Antibody Fv variants against a bacterial nucleotidyl transferase domain protein

The target is a bacterial polymerase nucleotidyl transferase domain-containing protein.

Target sequence (residues cited without a prefix): MDRKKIDRIIKIYLKDLSKKIKVDKAILFGSAVSGRVSSDSDIDLLILSAAFTKMSSSERFDLLYSSRQSDETQMTPMDIFGLTLQEFGQASSLTIAGEIKETGREVYFS

Starting Fv (heavy chain H: and light chain L:, each numbered sequentially): VH: QVQLVQSGAEVKKPGASVKVSCKAFGYTFTNYDIHWVRQAPGQGLEWVGWIDPKSGVTNYAQKFQGRVTMTRDTSISTAYMELSRLRSDDTAVYYCARELVYLDALDIWGQGTMVTVSS VL: DIQMTQSPSSVSASVGDRVTIACRASESLLNYANWYQQRPGKAPQLLIYADDELASGVPSRFSGSGSGTDFTLTINSLQPEDFATYYCQQGNVIRFTFGGGTKLEIK

Structure prediction before any mutation:
């Protein structure tokens, strides 16, 4: 999937998500940044939002995945994670959040 | 035919408020975000904000935060923009425009509403 | 928010000429540009979206390109009706920013 198509799908997703919660940052990571061919998802996104402070992991998952409301976002393999800025800042370098700190590409900030 | 029709020209004094309407024809009003864009005489285009007519959710340019309110009435397919505490540099043509679904582009524009703020 | 710097501010050209208008975004996020034509006394009209897609009814003499922070609009073989002001526009997903405009004068 080319970079321009990836960026369009991310824009669609973030616009729809922004109608439900305030998005503080979004970070693209994984195969879309590294170019690795063997990834199962085309788009891996970390969403940073203060709104997650009062949400469980299940509530975050439900919100994030239900925000795929277009054919483009529903048909694209996406892994979507949600953290607060504080949780992201405190994450160990040995976790997926640590990987994102090192290799992620910021695609949105408010 | 798809079109946006705006209310007529307004003349206001500094400190007043203005409310401009934008009525949609020929398409499903709630499926497209409505943007407001203004143009001062002899100047370029300036984005004011948008409203999602389905949910009523809005987003405003920082410059207008606290002075602009965007609303809609889905029963008559009409969007509104209200600008308060008017000053002379708010004199402009105000356009409403429909966002092309998921493309960040404004494909249908209203005819514009001239708002003149003078003492 | 993203700032859009558009150049030139004006250009004068003859019918049949090729003209290129440039736009530069201040940030390289999810960037691509849309282009609008505004004839005197009229509302803007969408010309090109997503860098290079022609809006419905737009003649093929118009083309767009771009990547990163640099975007261009090209008009091949100018016609008298192309006398207008052209604006680039970009959003950072949620918010929109317009370039300052380029006035195209045709003889």
């Amino acid at each position: 999937m080319d970079r321009k198509k990836i960026d369009r799908i991310i824009k669609i997703y973030l616009k729809d998500l922004s109608k439900k919660i305030k998005v503080d940052k979004a970070i693209l990571f994984g195969s879309a940044v590294s170019g690795r061919v063997s990834s199962d998802s085309d788009i891996d996104l970390l969403i940073l939002s203060a709104a997650f402070t009062k949400m469980s992991s299940s509530e975050r998952f439900d919100l994030l995945y239900s925000s795929r409301q277009s054919d483009e976002t529903q048909m694209t393999p996406m892994d979507i994670f949600g953290l607060t800025l504080q949780e992201f800042g405190q994450a160990s370098s040995l976790t997926i959040a640590g990987e994102i700190k090192e290799t992620g590409r910021e695609v949105y900030f408010s | 035919q798809v079109q946006l029709v705006q209310s007529g020209a307004e003349v206001k004094k500094p400190g007043a408020s203005v409310k401009v309407s934008c009525k949609a024809f020929g398409y499903t009003f709630t499926n497209y975000d409505i943007h407001w864009v203004r143009q001062a005489p002899g100047q370029g285009l300036e984005w004011v904000g948008w409203i999602d007519p389905k949910s009523g959710v809005t987003n405003y340019a920082q410059k207008f935060q606290g002075r602009v309110t965007m609303t809609r009435d889905t029963s008559i397919s009409t969007a509104y923009m209200e600008l308060s505490r008017l000053r002379s540099d708010d004199t402009a043509v105000y356009y409403c425009a429909r966002e092309l679904v998921y493309l960040d582009a404004l494909d249908i524009w209203g005819q514009g509403t001239m708002v003149t703020v003078s003492s | 928010d993203i700032q859009m710097t558009q150049s030139p501010s004006s250009v004068s050209a003859s019918v049949g000429d090729r003209v290129t208008i440039a736009c530069r975004a201040s940030e390289s996020l999810l960037n691509y540009a849309n282009w609008y034509q505004q004839r005197p006394g009229k509302a803007p009209q969408l010309l090109i979206y997503a860098d290079d897609e022609l809006a419905s009814g737009v003649p093929s003499r118009f083309s767009g390109s771009g990547s990163g922070t640099d975007f261009t609009l090209t008009i091949n073989s100018l016609q008298p009706e192309d006398f207008a002001t052209y604006y680039c526009q970009q959003g950072n997903v949620i918010r929109f920013t317009f370039g300052g405009g380029t006035k195209l004068e045709i003889k």

All structures and binding outcomes here come from computation, not from experiment.

Round 1 tests L:L29R in CDR-L1, where the leucine rests against target V107 and F109. Predicted affinity is about the same, and the starting design remains the current lead. The arginine touches the same two strand residues, probably through its aliphatic stem, while L:G91 loses its backbone hydrogen bond to K11.

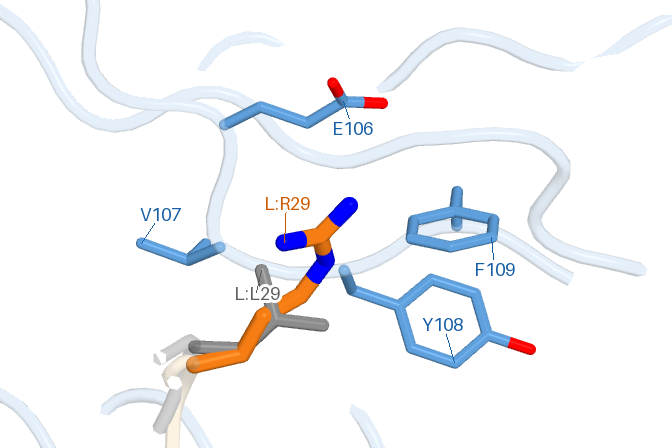
L:L29R beside target E106, V107, Y108 and F109, with the old side chain in gray, the new one in orange and target residues in blue. Each close-up shows one of several predicted models, with close polar atoms joined by dashes; the text follows the consensus of the predictions, so the two can differ.

Round 2 combines H:Y102K/L:L30V. The CDR-H3 tyrosine contacts I12, D16 and S70 and hydrogen-bonds to D16. The CDR-L1 leucine lies against D7, I10, K11 and V107 and makes a backbone hydrogen bond to K11. The predicted effect is neutral, and neither substitution is kept. The lysine retains I12 and adds a salt bridge to E72 and a backbone hydrogen bond to R8, whereas the shorter valine reaches only K11. That target lysine gains contact with H:D104 and trades its hydrogen bond with L:G91 for one with L:Y32. Gains and losses may cancel.

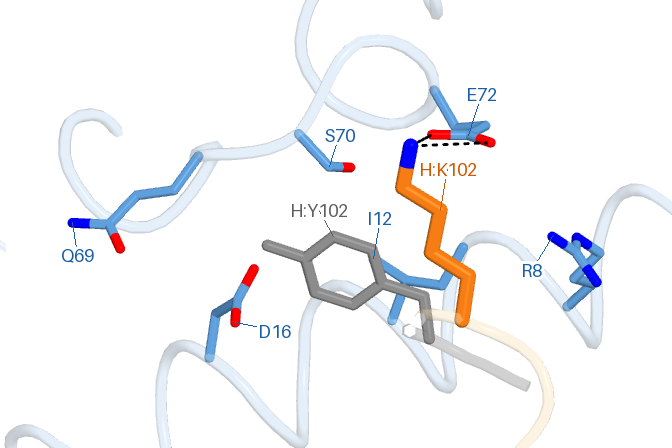
H:Y102K with target R8, I12, D16, S70 and E72.

Round 3 tries L:L30F/L:G91D. The leucine covers D7, I10, K11 and V107, and both it and the CDR-L3 glycine form backbone hydrogen bonds to K11. By the score, the variant is level with the current lead, which stays. The phenylalanine keeps the leucine's four neighbours, but both backbone bonds disappear. K11 instead receives a salt bridge from the aspartate and a hydrogen bond from L:Y32, plausibly an even exchange.

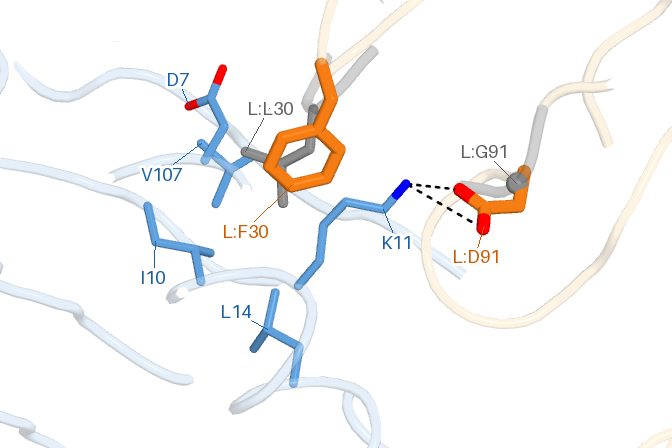
L:L30F/L:G91D with target D7, I10, K11, L14 and V107.

Round 4 takes L:L30F alone, replacing the same leucine between the target helix and V107. Predicted affinity decreases, and the substitution is dropped. The ring again touches the same residues without the backbone bond to K11, and L:N92 picks up Y108. Its bulk may disturb the loop's approach to K11, this time with no new polar partner to make up for it. Comparison with round 3 suggests that L:G91D offsets a cost of the phenylalanine.

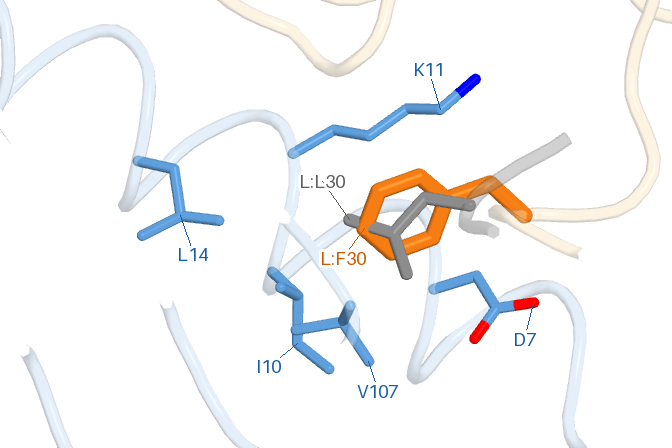
L:L30F with target D7, I10, K11, L14 and V107.

Round 5 makes L:D52E in CDR-L2, lengthening an aspartate that forms a salt bridge with K4. No appreciable change in affinity is expected, so the aspartate stays. The glutamate has no stable contact with the target. This bridge appears dispensable, perhaps because L:D51 also pairs with K4.

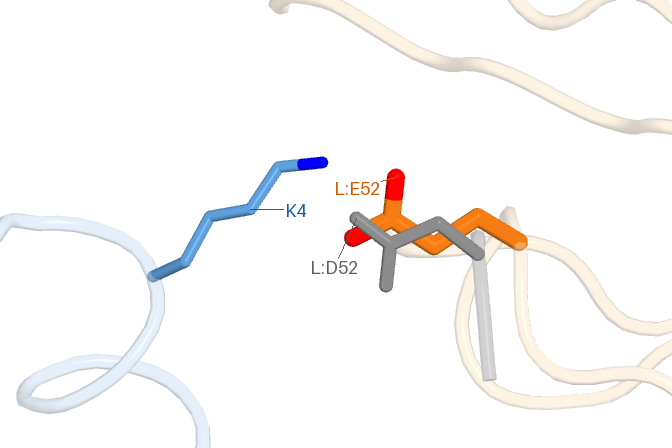
L:D52E with target K4.

Round 6 introduces L:Y32F, removing the hydroxyl from a CDR-L1 tyrosine that leans on K11. Predicted affinity increases, and the variant becomes the current lead. The phenylalanine touches K4, D7 and R8 as well as K11, spanning successive turns of the helix. Without a hydroxyl that needs water or a bonding partner, the ring can probably settle more closely against the aliphatic parts of these charged side chains.

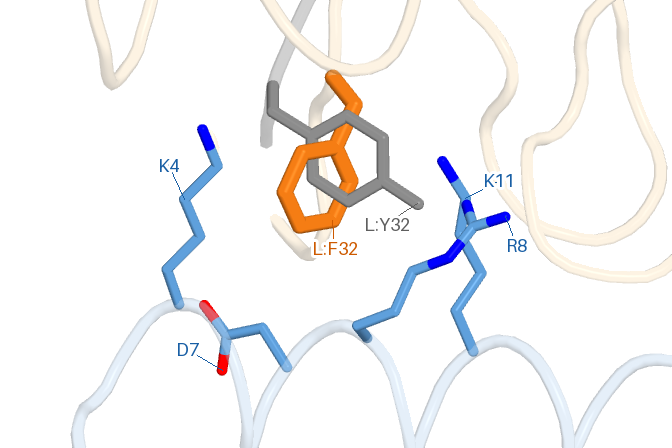
L:Y32F with target K4, D7, R8 and K11.

Round 7 examines H:D33V in CDR-H1, where the aspartate forms salt bridges with both K15 and K19. The predicted effect is negative, and the current lead is unchanged. The valine only grazes the two lysines, and H:W50 loses contact with K19. The likely cost is the removal of a negative charge that serves both lysines and may help hold K19 against the tryptophan.

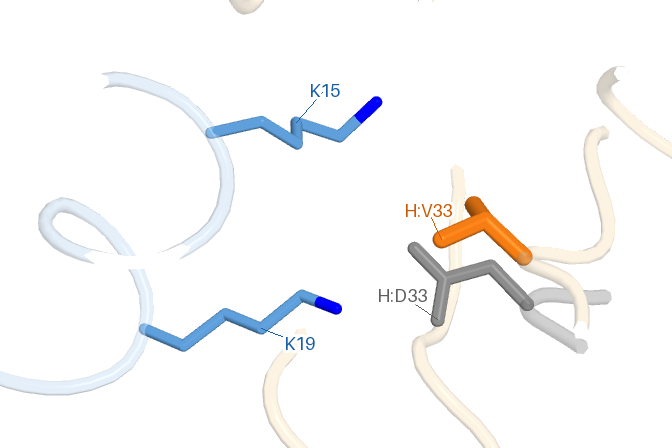
H:D33V with target K15 and K19.

Round 8 returns to the leucine over V107 and F109 with L:L29F. Predicted affinity holds steady, and the leucine is retained. The phenylalanine meets the same pair, while the contacts of L:V93 with K11 and L:I94 with S18 lapse. An aromatic ring seems to offer this patch little that leucine does not already supply.

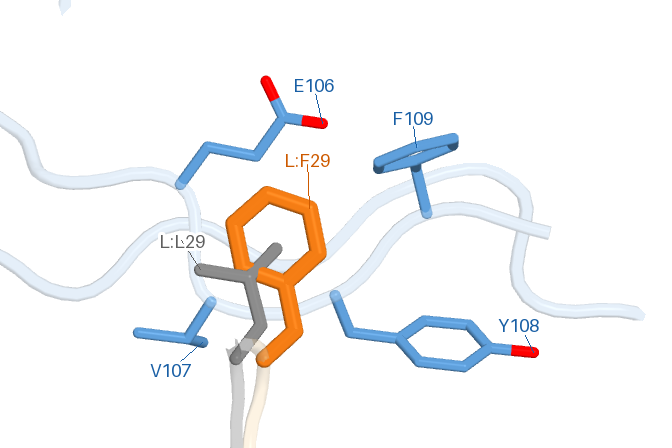
L:L29F with target E106, V107, Y108 and F109.

Round 9 tests L:G91E at the glycine whose backbone bonds to K11. The variant roughly ties with the current lead by the score and is not carried forward. The glutamate preserves that bond, lies along K11 and forms a salt bridge with it. However, L:F32 and L:V93 both lose K11, and L:I94 loses S18. Space around this lysine appears limited, so a new partner may displace existing ones.

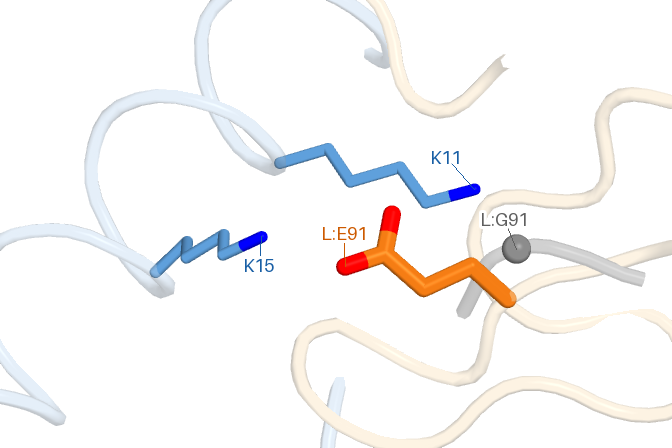
L:G91E with target K11 and K15.

Round 10 applies H:Y102S to a tyrosine that, in the current lead, contacts I12 and S70. The predicted effect is negligible, and the tyrosine stays. The serine keeps I12 and gives up S70, which suggests that the large ring contributes little overall.

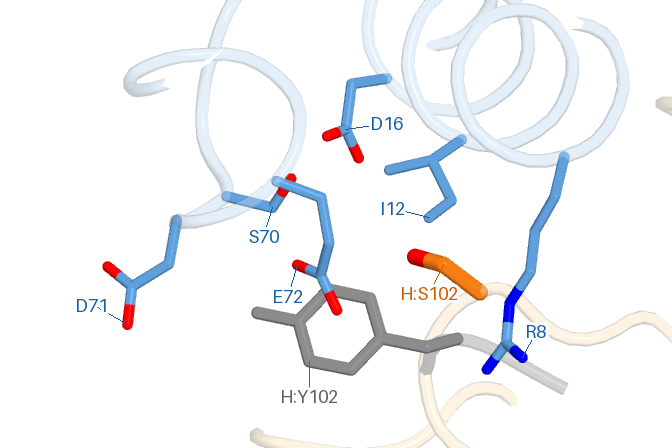
H:Y102S with target R8, I12, D16, S70 and E72.

Round 11 pairs H:L103D/L:N92D. The CDR-H3 leucine sits against R8, and the CDR-L3 asparagine has no consistent target partner. Together the substitutions are expected to enhance affinity, and both join L:Y32F in the current lead. H:D103 forms a salt bridge with R8, L:D92 just brushes Y108, and the bridge from L:D52 to K4 is lost. Giving the arginine a carboxylate in place of a hydrophobic neighbour is a plausible explanation, as is added negative charge near a basic surface. Neither substitution is tested alone, so the credit belongs to the pair.

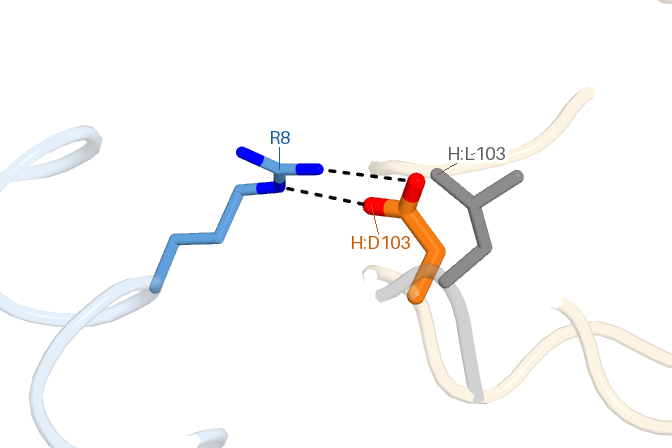
H:L103D with target R8.

Round 12 makes H:D104Q/L:D92W. The heavy-chain aspartate forms a salt bridge with K11, and the light-chain aspartate has only a glancing contact with Y108. This variant is inferior by the score and is set aside. The tryptophan lies against Y108, but the glutamine makes only marginal contact with K11 and K15. Losing the charge pair probably outweighs the added aromatic contact, although the tryptophan's bulk or the loss of the second acid could also matter.

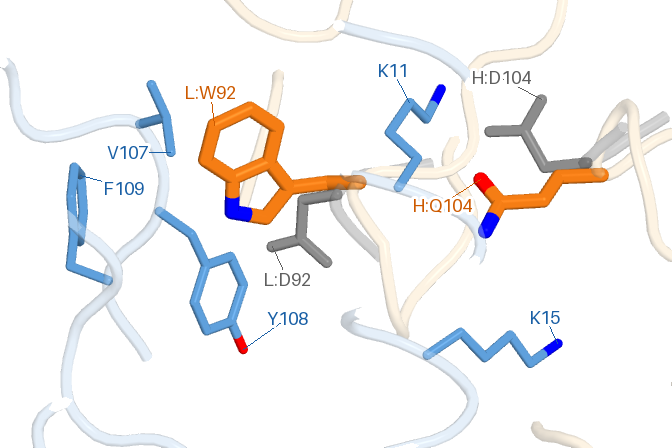
H:D104Q/L:D92W with target K11, K15, V107, Y108 and F109.

Round 13 tries H:D52R/L:L29Y. The CDR-H2 aspartate rests against K19 and forms a salt bridge with it, while the leucine covers V107 and F109. The pair is expected to reduce affinity, and the current lead stands. The arginine still touches K19 but cannot pair with it, and the tyrosine keeps only V107. H:D33 loses both of its salt bridges and H:W50 loses K15, although L:D51 gains packing against K4. A positive charge beside K15 and K19 probably disrupts the surrounding network. Position L:29 tolerates arginine and phenylalanine, which makes H:D52R the likelier cause, but the tyrosine is not cleared.

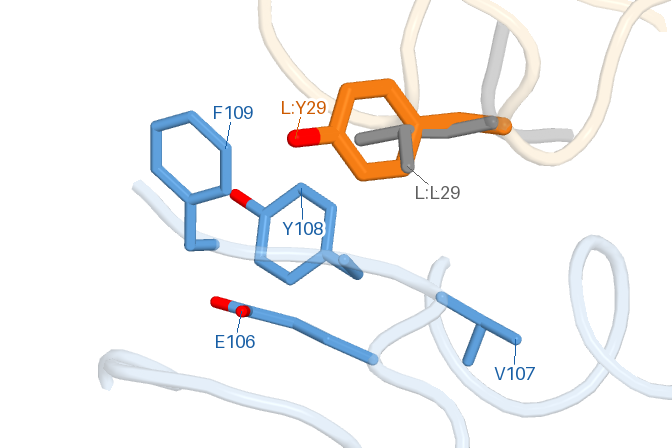
L:L29Y with target E106, V107, Y108 and F109.

Round 14 places L:G91P at the glycine that hydrogen-bonds to K11 through its backbone. Predicted affinity decreases, so the glycine is kept. The proline and H:D104 both press against K11, but the backbone bonds to it from positions L:91 and L:30 are gone, as is the contact of L:I94 with S18. Proline may constrain the loop unfavourably, and unlike aspartate or glutamate here, it offers the lysine no charge in return.

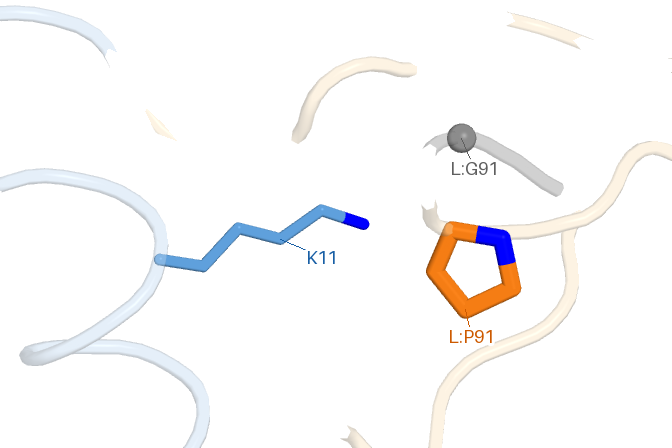
L:G91P with target K11.

Round 15 tests H:L106F at a CDR-H3 leucine with no persistent target contact. The variant is superior by the score and becomes the current lead. The phenylalanine does not engage the target either, and L:I94 loses S18, so the contacts do not explain the result. An indirect effect on the support of CDR-H3 or on the packing between the two chains is possible.

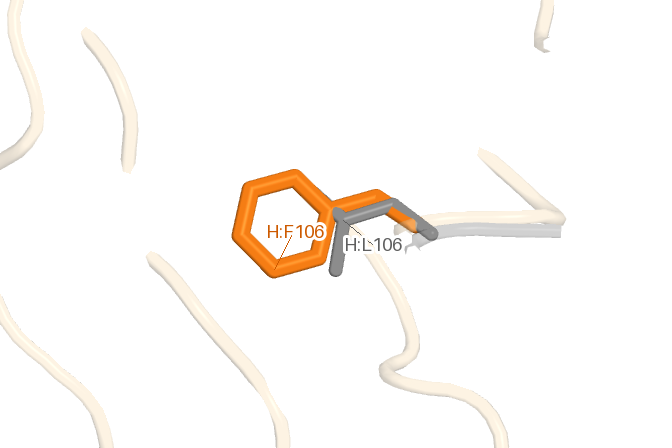
H:L106F, with no target residue close enough to be drawn.

The best design overall carries H:L103D/H:L106F/L:Y32F/L:N92D. It is far superior to the start by the score, and its interface is predicted with confidence.

Final sequence: VH: QVQLVQSGAEVKKPGASVKVSCKAFGYTFTNYDIHWVRQAPGQGLEWVGWIDPKSGVTNYAQKFQGRVTMTRDTSISTAYMELSRLRSDDTAVYYCARELVYDDAFDIWGQGTMVTVSS VL: DIQMTQSPSSVSASVGDRVTIACRASESLLNFANWYQQRPGKAPQLLIYADDELASGVPSRFSGSGSGTDFTLTINSLQPEDFATYYCQQGDVIRFTFGGGTKLEIK

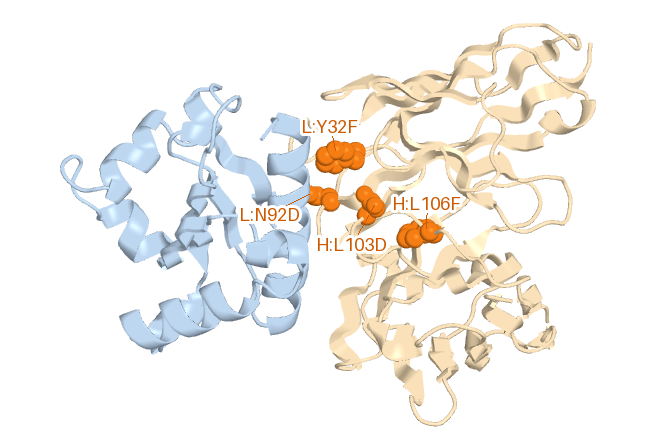
The whole final complex, with the target in pale blue, the binder in pale orange and the side chains that differ from the start as orange spheres.

The predictions favor a binder that lines the target's basic helix with acidic side chains. In the final model, L:D51 pairs with K4, H:D103 with R8, H:D104 with K11, H:E99 with K15, H:D52 with K19, and H:D33 with both K15 and K19. K11 also takes backbone hydrogen bonds from L:L30 and L:G91. Glycine suits position L:91, and an acid there is tolerated without being an improvement on the lead.

Around these charges, the predictions favor nonpolar packing: phenylalanine over tyrosine at L:32 along the helix, leucine over phenylalanine at L:30, H:W50 against K15 and K19, and H:V57 against K19. The target strand is met by L:L29 at V107 and F109, by L:D92 and L:V93 at Y108, and by a hydrogen bond from L:R95 to the F109 backbone. Phenylalanine is preferred at H:106 despite having no steady contact with the target. Positions L:29, L:52 and H:102 appear comparatively permissive.

The changes to avoid, on these predictions, are valine at H:33, proline at L:91 and an uncompensated phenylalanine at L:30. Neutralizing H:D104 and reversing the charge of H:D52 also look unfavourable, though that evidence comes only from paired substitutions.